The site on this target, an HTH ArsR-type domain-containing protein from the Bacteroidota/Chlorobiota group, mixes positive charges, small hydroxyl groups and nonpolar patches along a mostly helical surface. A binder must cover the nonpolar parts while giving partners to the polar groups it shields from water.

Target sequence: MNSDKILFKLHAEVCNSMGHPIRLETVHLLKEAELSFSEIAELIGVGKSTLARHLSLMVSNGIIIQRKEGVNVYYKIASPKITTACALMREVLIERLKSNIDIIPNVD

Starting 84-residue minibinder: DNEPLDEYMWYLFKMLNAHGLSEDSPVYQAAIDLADVIDNPDSSLDDVRSAFDNLKDLLAEYGIDSPAAKRIVRLFDRYFAENA

A model of the two together, with the target as the first chain:
Amino acid sequence: MNSDKILFKLHAEVCNSMGHPIRLETVHLLKEAELSFSEIAELIGVGKSTLARHLSLMVSNGIIIQRKEGVNVYYKIASPKITTACALMREVLIERLKSNIDIIPNVD
Amino acid sequence: DNEPLDEYMWYLFKMLNAHGLSEDSPVYQAAIDLADVIDNPDSSLDDVRSAFDNLKDLLAEYGIDSPAAKRIVRLFDRYFAENA
Repeated sequence: MNSDKILFKLHAEVCNSMGHPIRLETVHLLKEAELSFSEIAELIGVGKSTLARHLSLMVSNGIIIQRKEGVNVYYKIASPKITTACALMREVLIERLKSNIDIIPNVD
Repeated sequence: DNEPLDEYMWYLFKMLNAHGLSEDSPVYQAAIDLADVIDNPDSSLDDVRSAFDNLKDLLAEYGIDSPAAKRIVRLFDRYFAENA
């Protein structure tokens, strides 16, 4: 496998680690602040054991960083480039949805 | 924040990820099922134990016996003994 194919494979793994509604919402929440496990679970509205799956995967793939401060555990985004990339993809989606709504003029 | 089962599940998924297991694998799916049982407020201790026993059987079947896997099994076994 040449170096370009290896890079595409690794790139896909990073994208796949963000490709879930819970994980995308986590990135959005961590855009502005570090949050604890419980805070993320409450804000998203998911069970803590389910969130454990998603956060461990995101940590394993380098999307977020776990930080301990004494007995407290917090999560932060690993790079602001991650939040920028997710925001741009979200903007593309929103633009497509607005275009579809504008094309259907008799929708109440 | 320090619910013991939530913390054990975090270490469990971390261990599975370190083994390179895909979310589609039977072992990983058993871990997801366990997480669902733990998160369900109607689940009994026996329900959680049964879901964990299934995961434990699959770990053995797939030869996953690392020090991390053994530590996780010990944590769950202790939890069940202390809460029986």

All structures and effects here are computed, and none has been confirmed by experiment. Each mutant is made from, and compared with, the best design so far, called the incumbent.

## Mutant 1: F13L

Problem: Phe13, in the binder's first helix, packs against target Arg53. What does F13L do?

Solution: Predicted affinity decreases sharply, and no reliable binding pose emerges. A flat aromatic ring suits arginine's long, charged side chain, and the smaller, branched leucine probably cannot replace it.

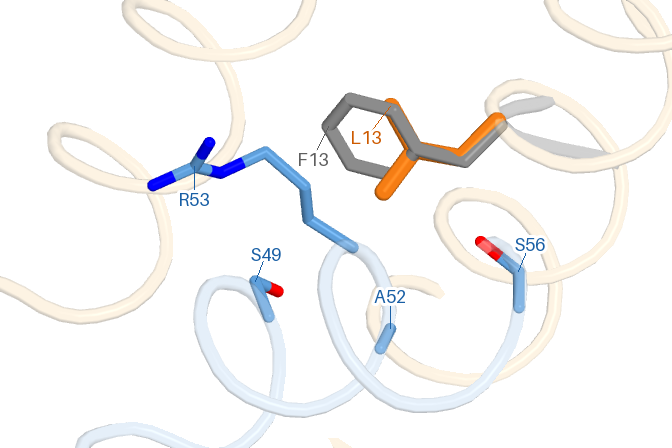
F13L overlaid on the incumbent's pose near target Ala52 and Arg53, with the old side chain gray, the new one orange and target residues blue. Here and below, any dashes link polar atoms that lie close in one sampled model; the text goes by what most predictions agree on, which may be fewer bonds.

## Mutant 2: W10M

Problem: Binder Trp10, in the first helix, touches target Ala52, Ser56, Val59 and Gln66 and hydrogen-bonds to Tyr75. How does W10M fare?

Solution: Predicted affinity is essentially unchanged, and the incumbent stays. Met10 trades those contacts for target Phe37, while binder Asn17 loses touch with target Leu57. The new nonpolar contact may offset the losses in this design.

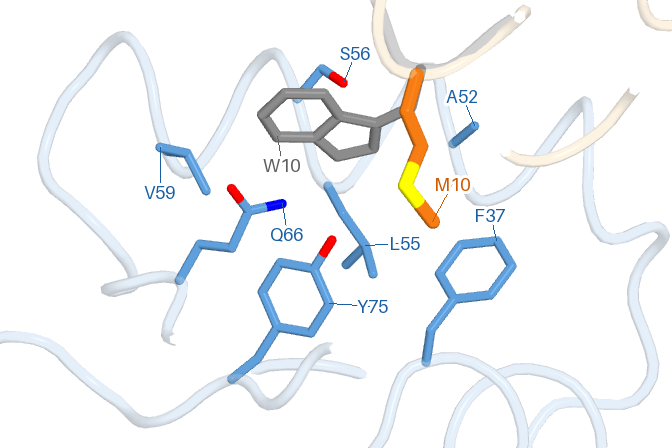
W10M with target Phe37, Ala52, Ser56, Val59, Gln66 and Tyr75.

## Mutant 3: F13Y

Problem: F13Y adds a hydroxyl to the binder ring that lies against target Arg53. What follows?

Solution: There is a large decrease in predicted affinity, with no dependable pose. The hydroxyl may lack room or a partner. Taken with the leucine result, this suggests that the position needs both phenylalanine's shape and its nonpolar edge.

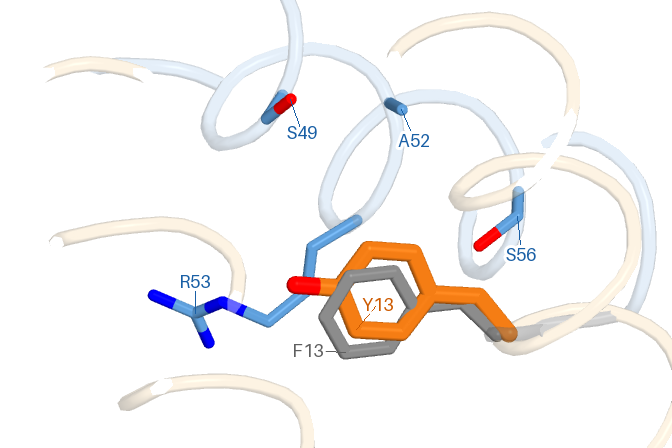
F13Y beside target Ser49, Ala52, Arg53 and Ser56.

## Mutant 4: A35Q

Problem: Ala35, in the binder's second helix, rests against target Ser49. What is the effect of A35Q?

Solution: Predicted affinity decreases steeply, and the complex has no convincing arrangement. Alanine lets a helix approach closely, so the longer glutamine probably crowds the target.

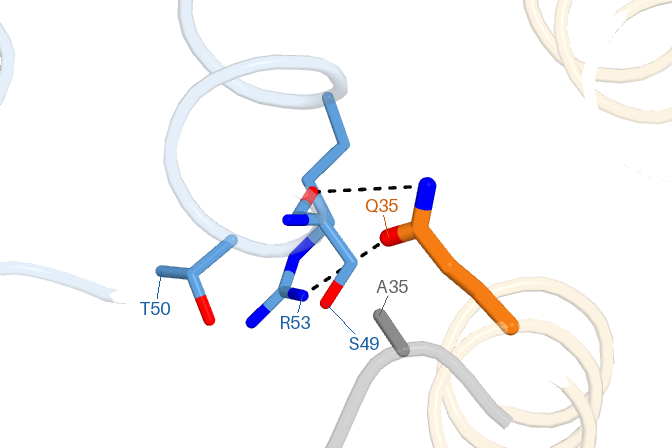
A35Q near target Ser49, Thr50 and Arg53.

## Mutant 5: D39Y

Problem: Binder Asp39, in the second helix, touches target Gly47 and Ser49. It hydrogen-bonds to the backbone of Lys48, Ser49 and Thr50 and to the Thr50 side chain. How does D39Y compare?

Solution: A large decrease in predicted affinity leaves the pose unresolved. These target residues begin a helix, where exposed backbone NH groups and a partial positive charge suit a carboxylate. Bulky, neutral tyrosine is unlikely to provide that cap.

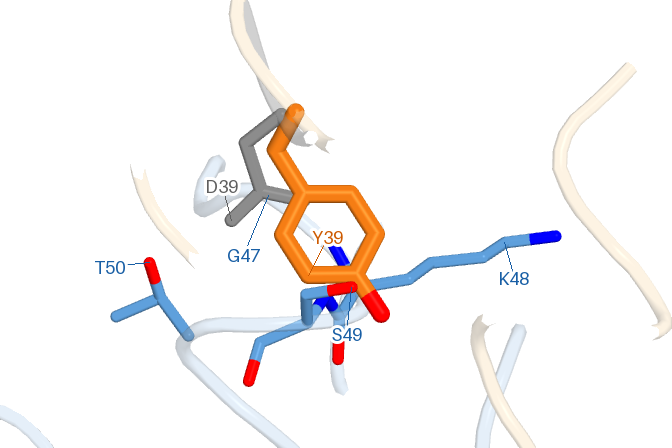
D39Y overlaid on the incumbent's pose at target Gly47, Lys48, Ser49 and Thr50.

## Mutant 6: D6S

Problem: Asp6, in the binder's first helix, packs against target Lys48 and hydrogen-bonds to Ser49. What does D6S change?

Solution: Predicted affinity increases, and this mutant becomes the incumbent. Ser6 still touches Lys48, while the hydrogen bond to Ser49 now comes from binder Asp39. Removing a nearby carboxylate may let Asp39 engage the start of the target helix more fully.

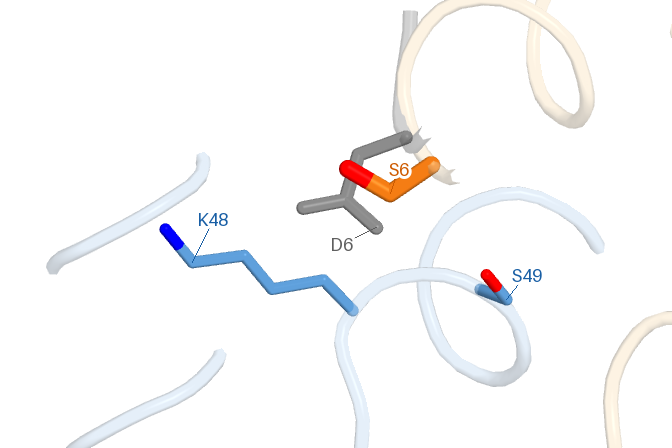
D6S with target Lys48 and Ser49.

## Mutant 7: I38H

Problem: Binder Ile38, in the second helix, packs against target Ser49. What happens with I38H?

Solution: Predicted affinity decreases, so the edit is dropped. His38 hydrogen-bonds to Ser49, but binder Asp39 loses its bond to that serine's side chain. Histidine seems to displace an existing partner while giving up isoleucine's packing.

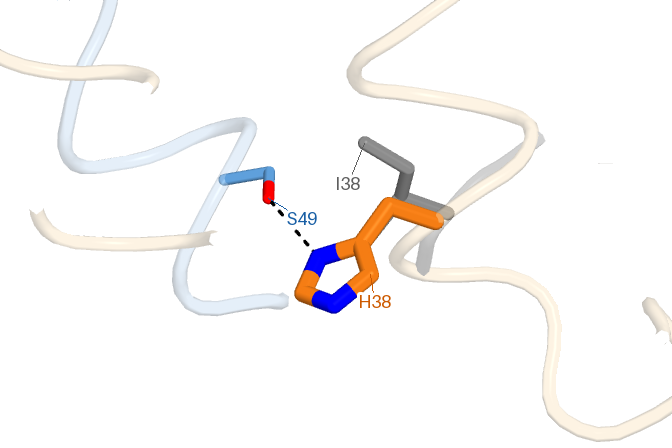
I38H beside target Ser49.

## Mutant 8: L5I

Problem: Leu5, in the binder's first helix, only grazes target Ser49. Does L5I matter?

Solution: Predicted affinity holds about level, and the incumbent remains. Ile5 has no lasting target contact, although binder Asp1 gains a hydrogen bond to target Ser38. Exchanging similar side chains at the rim probably changes little.

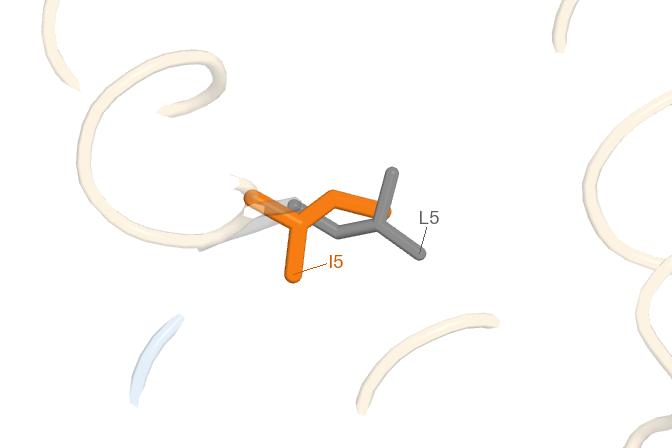
L5I, with no target residue close enough to draw.

## Mutant 9: D39Q

Problem: Binder Asp39 now touches target Gly47 and hydrogen-bonds to both the backbone and side chains of Ser49 and Thr50. What does D39Q do?

Solution: Predicted affinity decreases greatly, and no trustworthy pose is found. Glutamine can form hydrogen bonds, but it is longer and uncharged. As with tyrosine, the likely loss is a short, negative group fitted to the helix end.

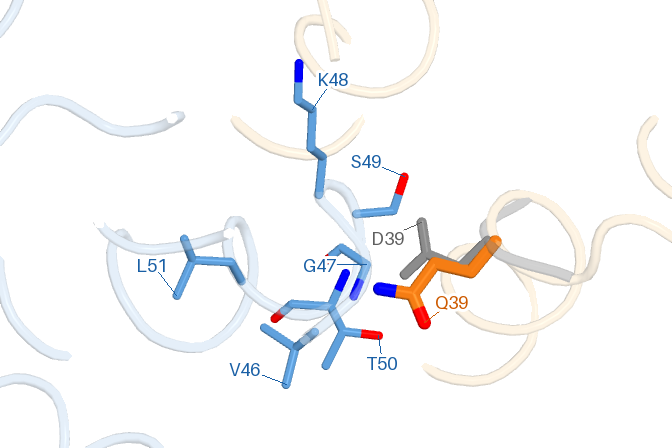
D39Q overlaid on the incumbent's pose near target Gly47, Lys48, Ser49 and Thr50.

## Mutant 10: N17Y

Problem: Binder Asn17, in the first helix, touches target Leu57 and hydrogen-bonds to Ser60 and the Ser56 backbone. How does N17Y fare?

Solution: The decrease in predicted affinity is large, and the binder's placement becomes uncertain. A compact amide can donate and accept hydrogen bonds close to the target helix, whereas tyrosine probably overshoots those partners.

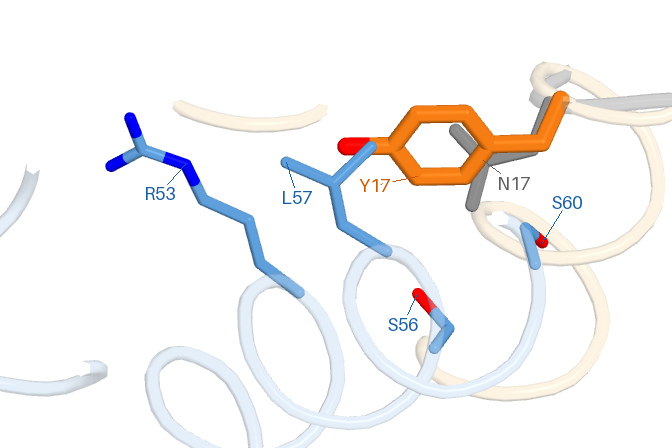
N17Y overlaid on the incumbent's pose beside target Ser56, Leu57 and Ser60.

## Mutant 11: W10T

Problem: In the incumbent, Trp10 touches target Ala52, Ser56 and Gln66 and hydrogen-bonds to Tyr75. What comes of W10T?

Solution: Predicted affinity decreases. Thr10 makes only a hydrogen bond from its backbone to Ser56. Elsewhere, binder Asn17 loses target Leu57, and binder Glu23 loses a salt bridge to target Arg23. Threonine is probably too short to cover the surface that tryptophan or methionine can reach.

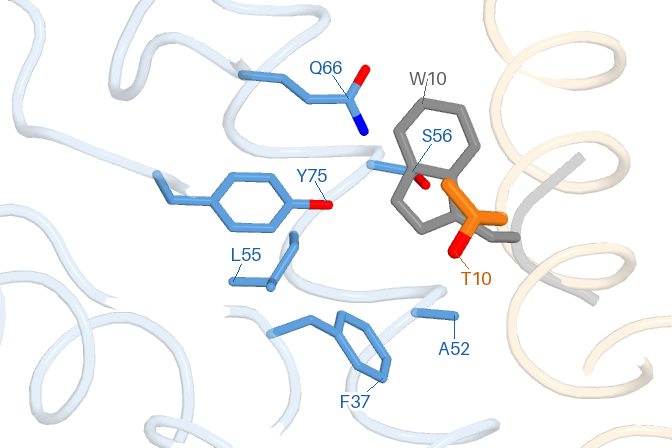
W10T with target Ala52, Ser56, Gln66 and Tyr75.

## Mutant 12: D36L

Problem: Asp36, in the binder's second helix, makes marginal contact with target Thr50. What is the effect of D36L?

Solution: Predicted affinity decreases markedly, with no credible pose. So faint a contact does not explain this, though negative charge near the basic site may matter.

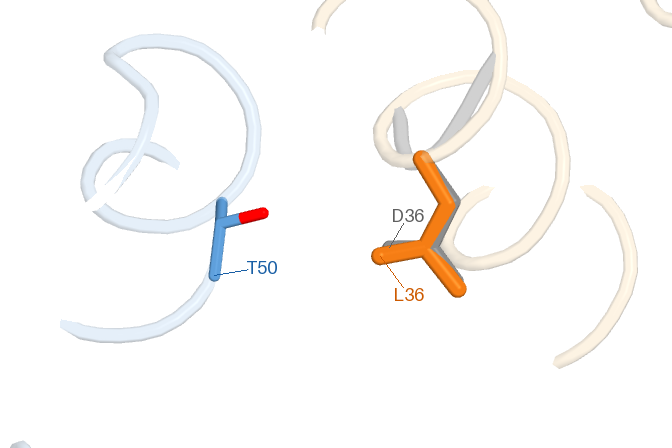
D36L overlaid on the incumbent's pose near target Thr50.

## Mutant 13: E23L

Problem: Glu23, in a binder loop, forms salt bridges with target Arg23 and Arg53 and touches Leu57. How does E23L compare?

Solution: Predicted affinity decreases heavily, and the binder finds no well-defined position. Leucine might suit Leu57, but it cannot pair with the arginines, which is the likely cost.

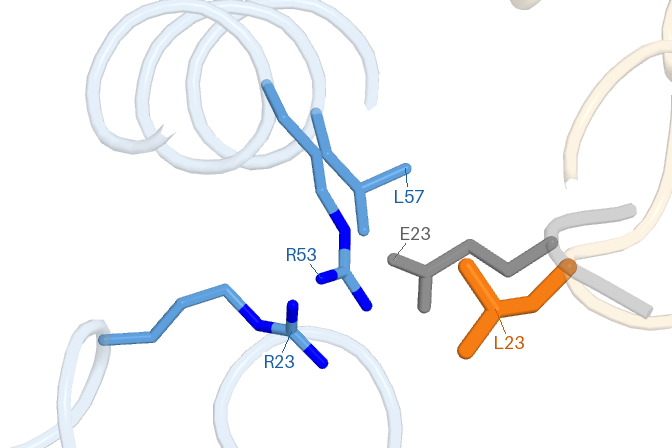
E23L overlaid on the incumbent's pose with target Arg23, Arg53 and Leu57.

## Mutant 14: K14M

Problem: Lys14, in the binder's first helix, just brushes target Ser56. What does K14M do?

Solution: An increase in predicted affinity makes this the incumbent, now carrying D6S and K14M. Met14 packs against target Ser56 and Val59, and binder Trp10 gains packing with target Leu55, Val59 and Tyr75. The Asn17 contact with Leu57 and the Glu23 bridge to Arg23 are lost. Methionine probably extends the nonpolar patch around Trp10 while removing a positive charge near a basic surface.

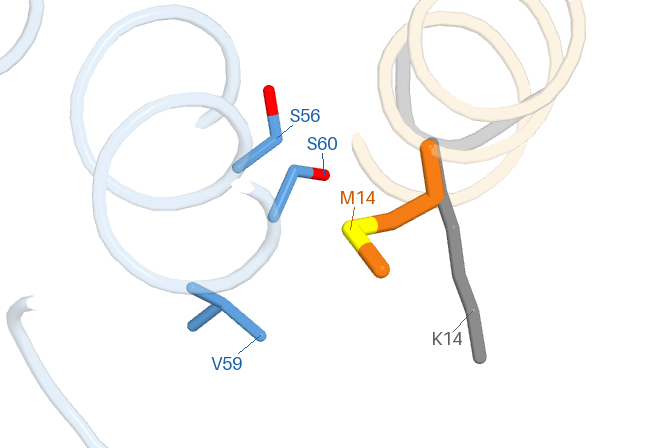
K14M beside target Ser56, Val59 and Ser60.

## Mutant 15: L12A

Problem: Binder Leu12, in the first helix, has no persistent target contact. What follows from L12A?

Solution: Predicted affinity decreases, and the edit is set aside. Ala12 also stays clear of the target, while binder Ser6 gains contact with target Ser49. These contacts do not account for the result; leucine may support the binder's own fold.

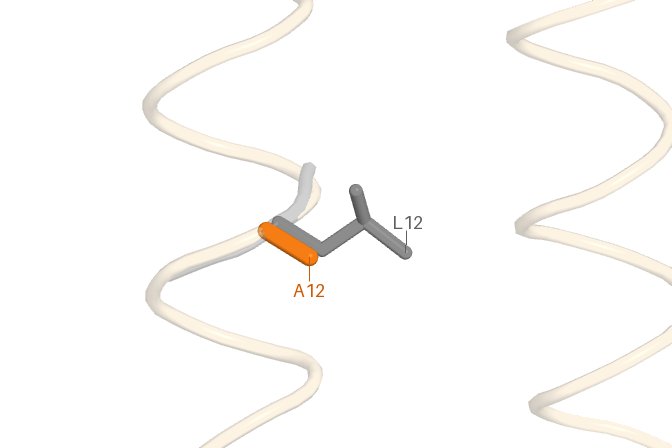
L12A, with no target residue within drawing range.

## Mutant 16: W10M

Problem: With Met14 beside it, binder Trp10 packs against target Ala52, Leu55, Ser56, Val59 and Tyr75. How does W10M fare in this setting?

Solution: This time predicted affinity decreases sharply. Met10 touches target Phe37, Ala52 and Ser56 but misses Leu55, Val59 and Tyr75. The same edit was neutral before D6S and K14M, so tryptophan seems to contribute more once its ring is better seated.

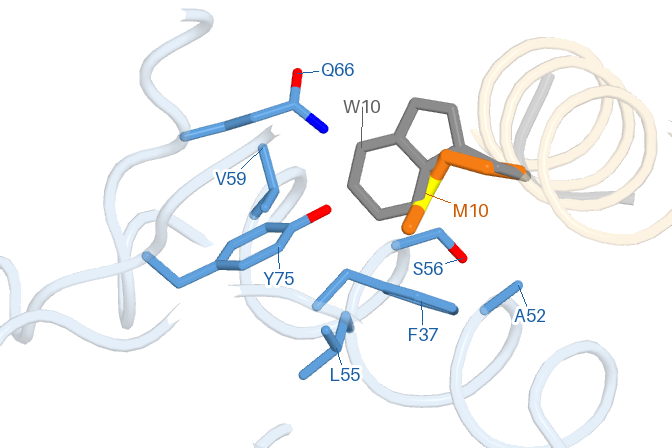
W10M with target Phe37, Ala52, Leu55, Ser56, Val59 and Tyr75.

## What the predictions favor

The best design is mutant 14, carrying D6S and K14M. Its predicted affinity is far higher than that of the starting design, and its interface is modelled with confidence.

Final sequence: DNEPLSEYMWYLFMMLNAHGLSEDSPVYQAAIDLADVIDNPDSSLDDVRSAFDNLKDLLAEYGIDSPAAKRIVRLFDRYFAENA

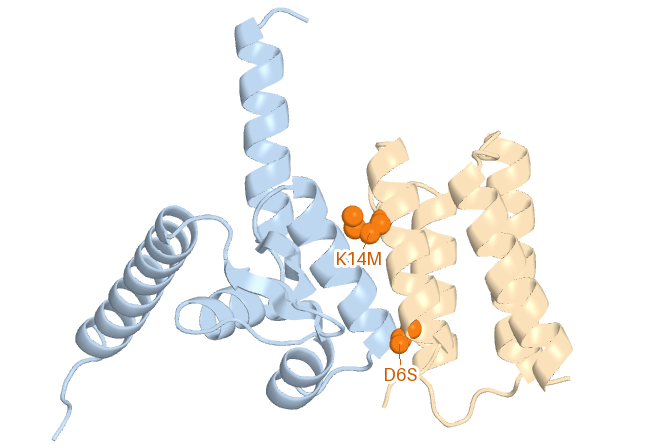
The final complex, with the target pale blue, the binder pale orange and the side chains changed from the start as orange spheres.

The predictions favor a nonpolar cluster on the binder's first helix. Tryptophan at position 10 and methionine at 14 cover the target surface around Leu55, Val59 and Tyr75, while phenylalanine at 13 lies against Ala52 and Arg53.

The polar groups need closely matched partners: binder Asp39 at the helix start around target Ser49 and Thr50, Glu23 against target Arg53, and Asn17 beside target Ser56 and Ser60. Near target Lys48 and Ser49, the preferred binder residues are a small, neutral Ser6, a compact Ala35 and a nonpolar Ile38.

Edits to avoid include added bulk at binder positions 17 and 35, loss of the acids at 23 and 39, replacement of Phe13 or a well-packed Trp10, and a hydrogen-bond rival to Asp39 at position 38. The predictions also favor keeping Leu12 and Asp36, even though they make little or no contact with the target.